Researcher: A tyrosine projects from a helix at the binding site of our target, a winged helix-turn-helix transcriptional regulator from a Methanomassiliicoccales archaeon.

The target sequence is: MRGVERNRIAVFLIDPVVLYILAATSKRCLTVSEIAPVVNLPAATCYKLIYQMDKLGLVAFCGNGRNNGRGKAAAYTSVLKEMHLEMKNSVIVLRVTWKNGTSDEFRKDLVPQTAEKVTYGTMGVMPSEADAASE

The starting design, an 88-residue minibinder, is: GSVSLTFEEIVSLLEFAREVQKAMEGGDEEEADEEIDQAIEHFLSARGIKISRRKRRRMRRKVKKAVKGKKHGLIFFIFLIIYAAARA

Modelled complex:
Amino acid sequence: MRGVERNRIAVFLIDPVVLYILAATSKRCLTVSEIAPVVNLPAATCYKLIYQMDKLGLVAFCGNGRNNGRGKAAAYTSVLKEMHLEMKNSVIVLRVTWKNGTSDEFRKDLVPQTAEKVTYGTMGVMPSEADAASE
Amino acid sequence: GSVSLTFEEIVSLLEFAREVQKAMEGGDEEEADEEIDQAIEHFLSARGIKISRRKRRRMRRKVKKAVKGKKHGLIFFIFLIIYAAARA
């Protein structure tokens, strides 16, 4: 996993909308039309987000479904099996287990004097990006 | 101190944050505050956590700020819960 892709995955995994999608598709295979109302997004916005999550490997194609009663539409399911968020000594650690059995760990240090970007993993790589992510 | 949340608990916090956001968008601030207070009380009591009325009002203010924090709303919300629970 390249560092840039890993950083993007970390940013996605702290996004509430992304987490809603992963939860909604955890045990279901759903089309974008079925996901969009669950997460309260316009269909076009939801489609773009699902496309990016698929590119990052956070959801996987799992078959075809209906698109509002007409035609076929791709359906997706979450590849996330389990997630734990821990806070210890002002460090946030996000541990994920994927359905294929592998795991990843992402860290963010909340102490100002450790504002350097060197950690085991990141939930927001750059201070300016973290500020934008907070907004 | 360390606090650990499972994915199910994280999703519950997100749903709670969504409820707070919807209440804040309703336009009536007093009605929104009441809904937020009830949601906080329900969320904490489901976890066996009791807090004083003063701590609940303080938490309501922090929860409202965390929900307005947007993308990091989950992290700020978890901080607020941990902070309130540590005082119990």

How do they meet?

Modeller: Every structure and binding effect here is computed, not measured. That tyrosine is target Y20, touched by L14, E15 and R18 of the binder's first helix. Binder V3, L5 and F7 form backbone hydrogen bonds with M87, L85 and M83, respectively, on a target strand. The binder's fourth helix reaches target I14 and M87.

Researcher: Say whether I10->F, in the binder's first helix, raises binding.

Modeller: It doesn't; it lowers predicted binding. Binder I10 rests against target M83 and L85, whereas the phenylalanine candidate cannot be placed reliably. The ring may be too bulky for that space. The start remains the running best.

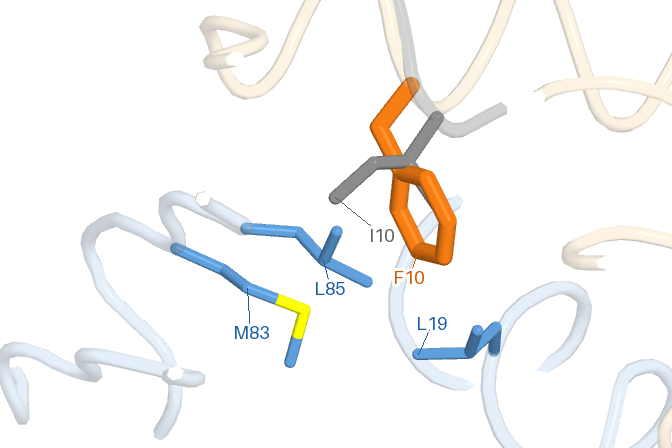
Binder I10->F, with the old side chain gray, the new one orange, and target L19, M83 and L85 blue. Throughout, dashed lines are the polar contacts of just the one model drawn; the text goes by what most predictions agree on, which may be fewer bonds.

Researcher: With G73->K/L74->M/F79->L, in the fourth helix, is binding tightened or loosened?

Modeller: Tightened, by the look of the prediction, and this becomes the running best. Binder K73 grazes target I14 and P16, where glycine had no stable contact. Position 74 stays out of the interface, and position 79 gives up target M87. As the binder shifts, its F77 gains target I14 and I92, and its L80 gains target L85. That hydrophobic packing may explain the gain, but no single mutation can take the credit.

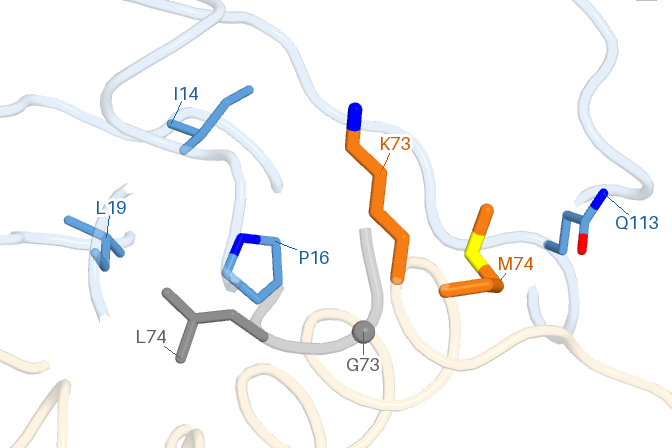
Binder G73->K/L74->M with target I14, P16 and L19.

Researcher: Can I10->A be regarded as beneficial for engaging the target?

Modeller: No, it is predicted to be detrimental, so I10 stays. Alanine loses target M83 and L85, the binder moves, and its L80 also leaves target L85. Together with the phenylalanine result, this suggests a space suited to a medium-sized hydrophobic side chain.

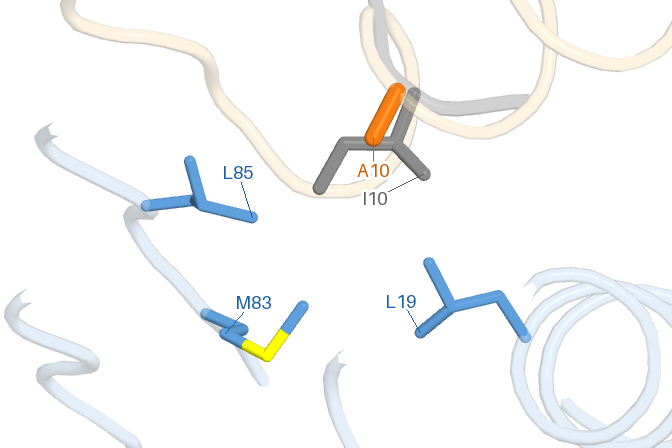
Binder I10->A with target L19, M83 and L85.

Researcher: Comment on whether R18->I, further along the first helix, favours or disfavours binding.

Modeller: It disfavours predicted binding and is dropped. Binder R18 lies against target Y20 and hydrogen-bonds to the backbone of target V39. Isoleucine's side chain cannot make that bond, but this candidate has no dependable pose, so the cause is uncertain.

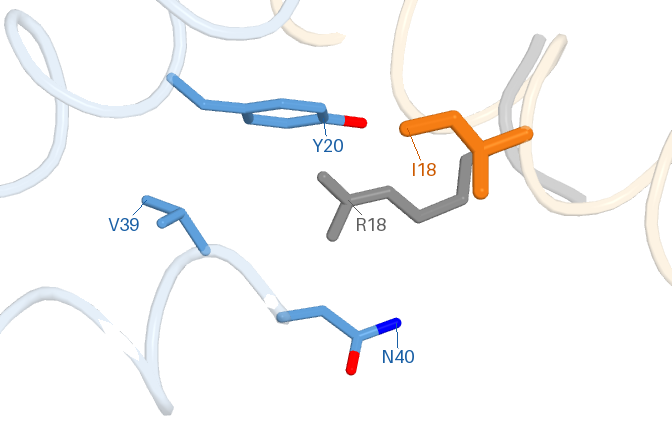
Binder R18->I with target Y20, V39 and N40.

Researcher: Does V3->L, in the binder's first strand, favour binding or disfavour it?

Modeller: Neither, the prediction suggests, so V3 stays. The pose shifts, but either residue makes the backbone hydrogen bond with target M87, an interaction that needs no particular side chain.

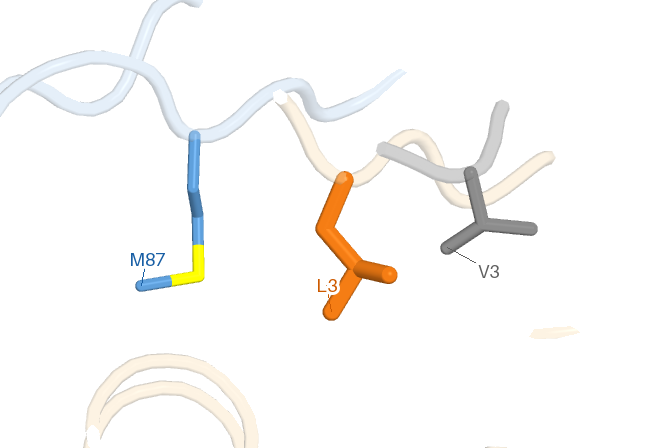
Binder V3->L with target M87.

Researcher: Were the binder to carry F7->Q/L14->Q/K70->I, how would it fare against the running best?

Modeller: Likely far worse, with no trustworthy placement. Binder F7 nestles among target L22, A23, L80 and M83, while binder L14 covers target P16, L19 and Y20. Binder K70, in a loop, has no lasting contact. Polar glutamines probably suit those greasy patches poorly, though the mutations aren't separated. None is kept.

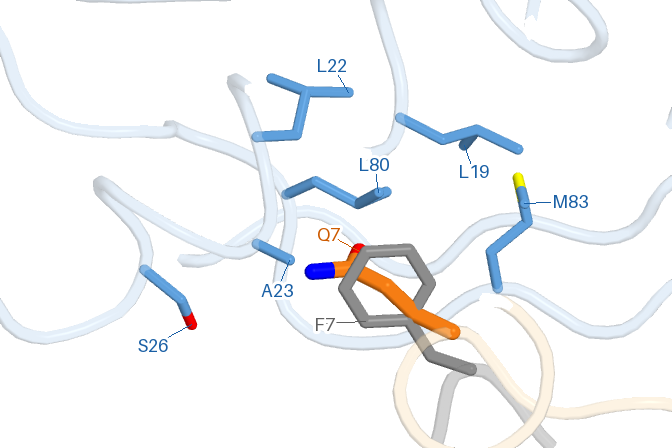
Binder F7->Q with target L19, L22, A23, L80 and M83.

Researcher: Say whether L5->R, in the first strand, raises binding.

Modeller: It doesn't; predicted binding falls sharply, and it is discarded. Binder L5 pairs with target L85 through the backbone. Arginine could in principle do the same, yet no convincing complex emerges. Its charge may be unwelcome beside the target's leucine.

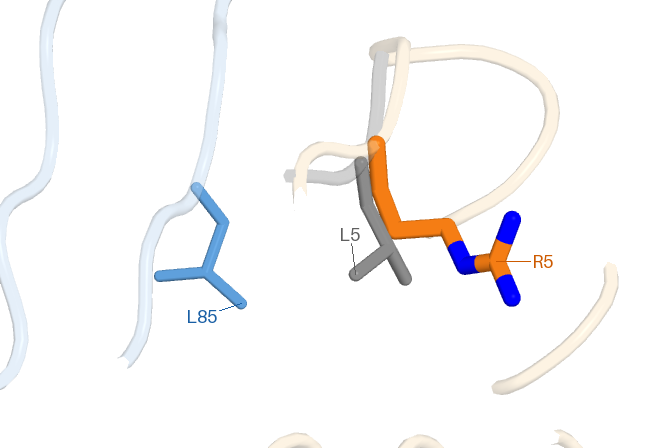
Binder L5->R with target L85.

Researcher: With L5->Y/L14->R/R18->L, is binding tightened or loosened?

Modeller: Greatly loosened in the prediction, so the running best stands. The original residues hold target L85, the patch around target Y20, and the backbone of target V39; their replacements give no reliable pose. A charge at binder position 14 could disrupt hydrophobic packing, but any of the mutations might contribute.

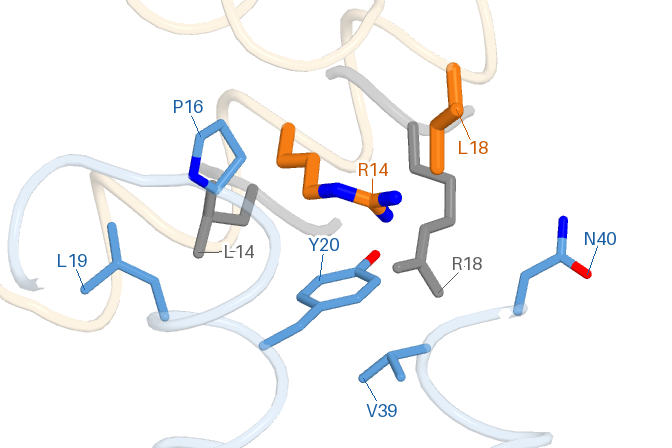
Binder L14->R/R18->L with target P16, L19, Y20 and V39.

Researcher: Can L5->E be regarded as beneficial?

Modeller: No, it is computed to be highly detrimental and is dropped. Leucine's backbone pairing with target L85 gives way to an uncertain placement. Both charges fare badly here, which suggests that the surroundings prefer a nonpolar side chain.

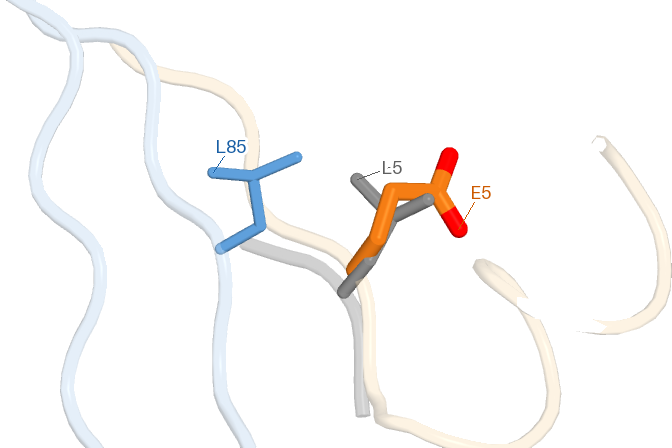
Binder L5->E with target L85.

Researcher: Comment on whether F7->I/I10->F/F76->W favours or disfavours binding.

Modeller: It strongly disfavours modelled binding and isn't kept. Binder F7 bridges the target's helix and strand, I10 meets target M83 and L85, and F76, in the binder's fourth helix, has no consistent contact. The candidate finds no clear pose despite staying hydrophobic, so shape probably matters. I10->F is already unfavourable alone; the others' shares are unknown.

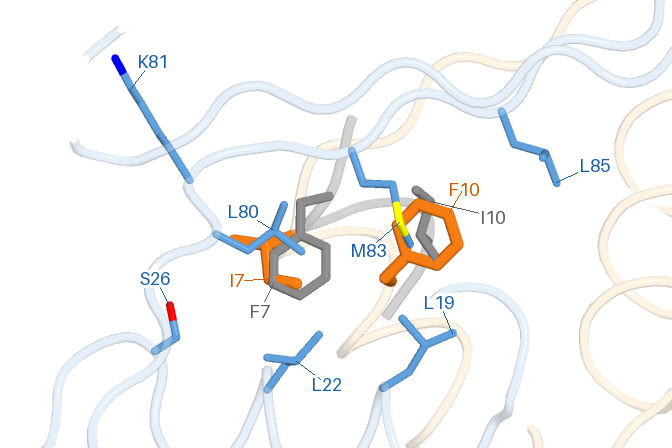
Binder F7->I/I10->F with target L19, L22, L80, M83 and L85.

Researcher: Does L5->Y/I10->V/F76->K favour binding or disfavour it?

Modeller: Disfavours it heavily, as predicted, leaving the running best unchanged. The mutations add a hydroxyl near target L85, shorten the side chain touching target M83 and L85, and put a charge at binder position 76. Each could cost hydrophobic packing, but there is no credible pose from which to tell.

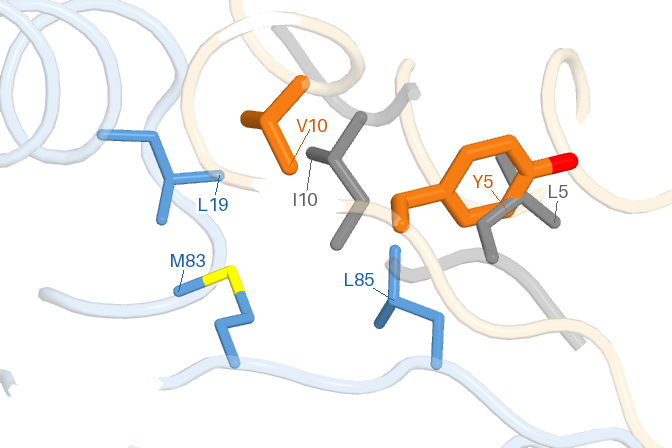
Binder L5->Y/I10->V with target L19, M83 and L85.

Researcher: Were the binder to carry S4->M/T6->V/F76->Y, how would it fare?

Modeller: Likely worse than the running best, so it is set aside. On the binder's strand, S4 brushes target H84, L85 and E86, and T6 leans on target H84. Both lose hydroxyls, while binder position 76 gains one. The resulting placement is uncertain, and the contacts don't identify the cause.

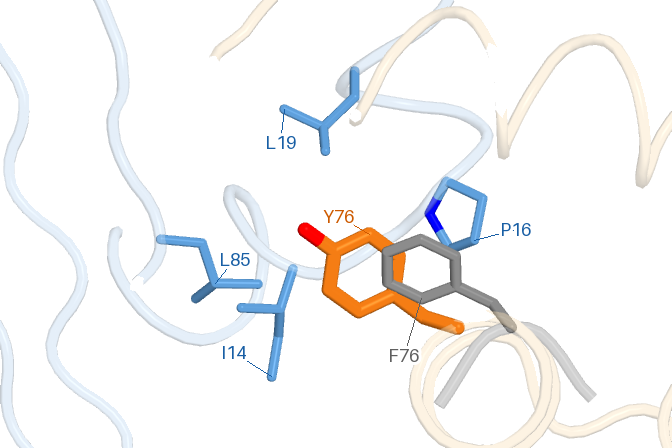
Binder F76->Y with target I14, P16, L19 and L85.

Researcher: Say whether L14->D raises binding.

Modeller: It doesn't; expected binding drops steeply, so L14 stays. The leucine covers target P16, L19 and Y20, while aspartate yields no well-defined complex. Burying a short, charged side chain there is probably costly, consistent with the earlier candidates containing glutamine or arginine at this position.

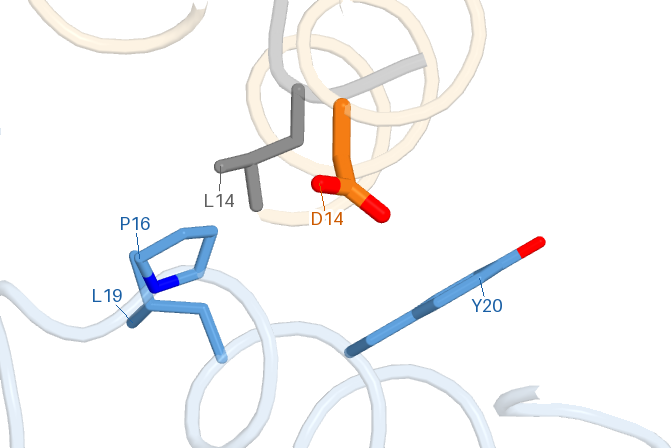
Binder L14->D with target P16, L19 and Y20.

Researcher: With R18->Y, is binding tightened or loosened?

Modeller: Seemingly neither in the prediction, and R18 is retained. Tyrosine gives up arginine's contacts with target Y20 and V39. Binder L14 loses its packing and hydrogen bond with target Y20, and binder E15 its hydrogen bond, while binder F7 gains target L19. Arginine's contacts thus look dispensable, and their loss alone cannot explain R18->I. Isoleucine's branching close to the backbone might matter instead.

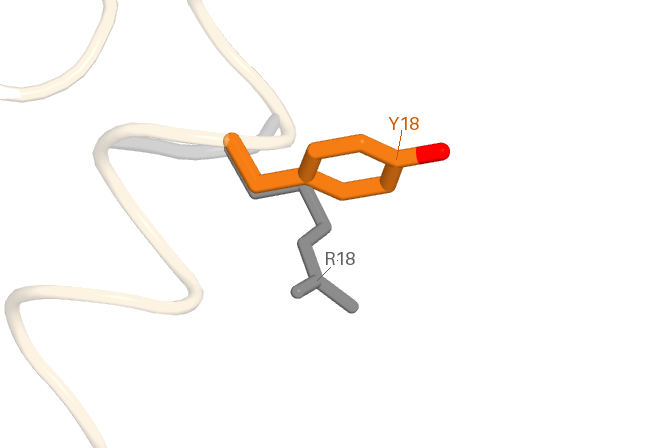
Binder R18->Y, with no target residue near enough to be drawn.

Researcher: Can I81->F, in the fourth helix, be regarded as beneficial?

Modeller: No, it is predicted to be inconsequential and isn't adopted. Either side chain touches target M87. The binder shifts and its E15 loses a backbone hydrogen bond to target Y20; the larger ring seems to offer no net advantage.

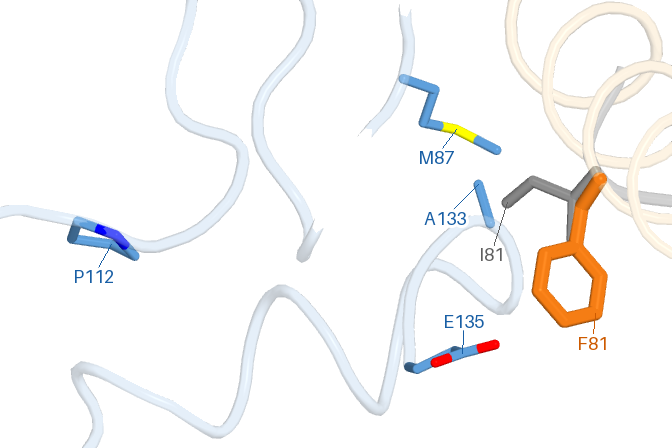
Binder I81->F with target M87, P112, A133 and E135.

Researcher: Comment on whether L5->Q favours or disfavours binding.

Modeller: It greatly disfavours computed binding and is dropped. Where leucine pairs with target L85, glutamine leaves the binder without a dependable placement. Glutamine is neutral, so polarity even without charge appears poorly tolerated here.

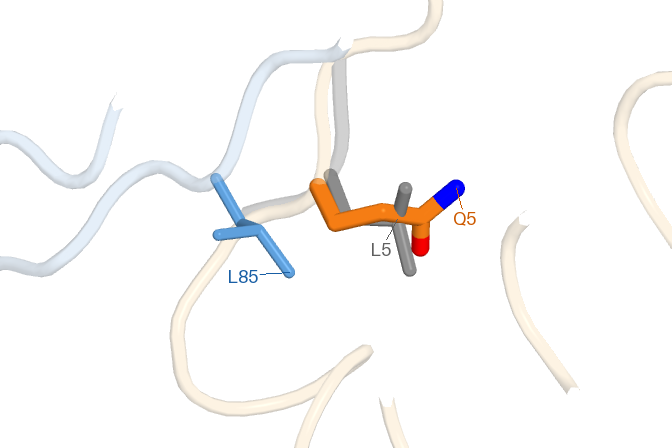
Binder L5->Q with target L85.

Researcher: Does L5->F favour binding or disfavour it?

Modeller: Favours it strongly in the prediction, making this the running best. Binder F5 keeps the backbone bond to target L85 and adds packing against target L85 and M87. The pose adjusts: binder S2 touches and hydrogen-bonds to target E86, binder F7 gains target L19, and binder I10 loses target M83. The ring plausibly covers nonpolar surface that leucine misses and polar residues suit poorly. Tyrosine appears here only alongside other mutations, so its hydroxyl can't be blamed for those losses.

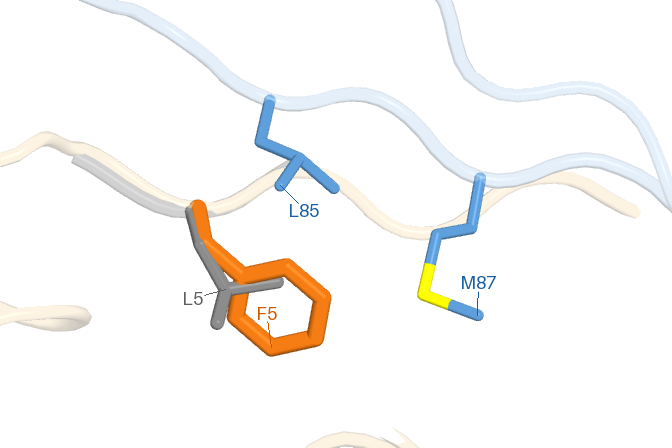
Binder L5->F with target L85 and M87.

Researcher: Were the binder to carry H72->R, in the fourth helix, how would it fare?

Modeller: Likely better than the running best, which it replaces. Histidine only skims target P16. Arginine forms a salt bridge with target D15 and lies along target P16 and V17. Its length and positive tip seem to suit an acidic residue beside a nonpolar patch.

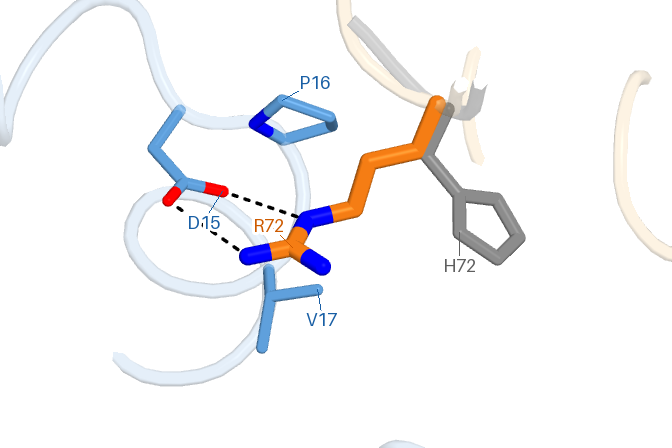
Binder H72->R with target D15, P16 and V17.

Researcher: Say whether V11->M/E15->D/L80->E, spanning the binder's first and fourth helices, raises binding.

Modeller: It doesn't; predicted binding is far lower, and the candidate is discarded. Binder M11 adds target L19 and Y20 to valine's contact with target A23. Binder D15 hydrogen-bonds to target Y20 where glutamate packed against it, and binder E80 meets target M87 as leucine did. In the shifted pose, binder I10, L14 and F76 gain packing, but R72 loses target P16 and V17, and K73 loses target D15. Those losses, or a charge against methionine, may outweigh the gains, though no mutation is isolated.

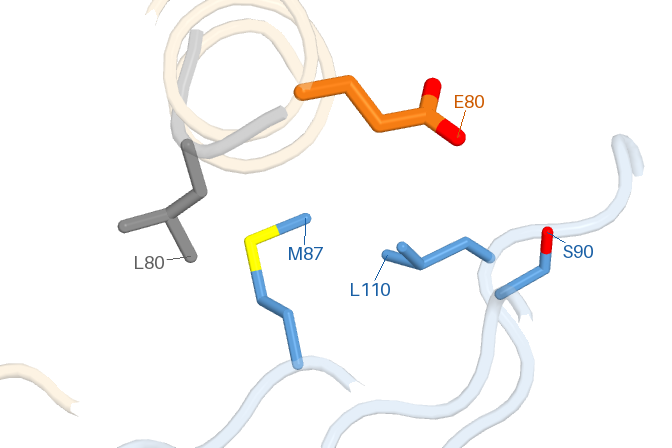
Binder L80->E with target M87, S90 and L110.

Researcher: Which design comes out best overall?

Modeller: The one carrying L5->F/H72->R/G73->K/L74->M/F79->L. It is predicted to bind far better than the start, with a confidently modelled interface.

Its sequence is: GSVSFTFEEIVSLLEFAREVQKAMEGGDEEEADEEIDQAIEHFLSARGIKISRRKRRRMRRKVKKAVKGKKRKMIFFILLIIYAAARA

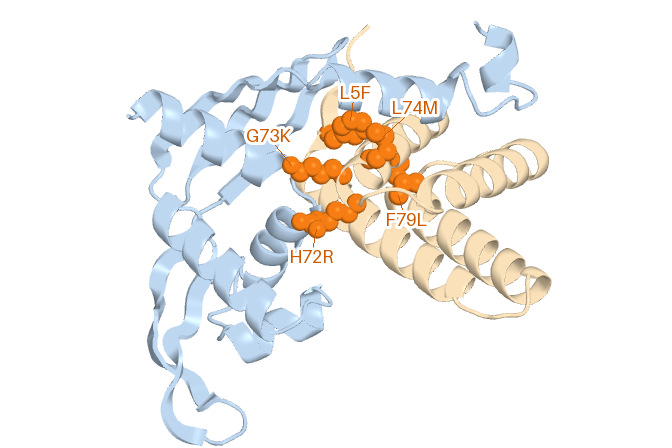
The whole final complex, with the target pale blue, the binder pale orange, and side chains that differ from the start as orange spheres.

Researcher: What does this target want from a binder?

Modeller: The predictions favour backbone pairing from binder positions 3, 5 and 7 to target M87, L85 and M83, surrounded by hydrophobic packing. That means phenylalanine at binder position 5, a medium-sized residue like isoleucine at 10, and leucine at 14. Binder F7 bridges the target's helix and strand, though it is only changed in combinations.

On the binder's fourth helix, they favour arginine at 72, reaching target D15. Binder F76, F77 and L80 cover nonpolar target surface around I14, P16, M87 and I92, although their individual importance is less certain. The binder tolerates leucine at 3, tyrosine at 18 and phenylalanine at 81 without gain.

The predictions argue against charged residues or glutamine at binder position 5, alanine or phenylalanine at 10, aspartate at 14 and isoleucine at 18. More tentatively, they also discourage polar replacements at binder positions 7 and 80.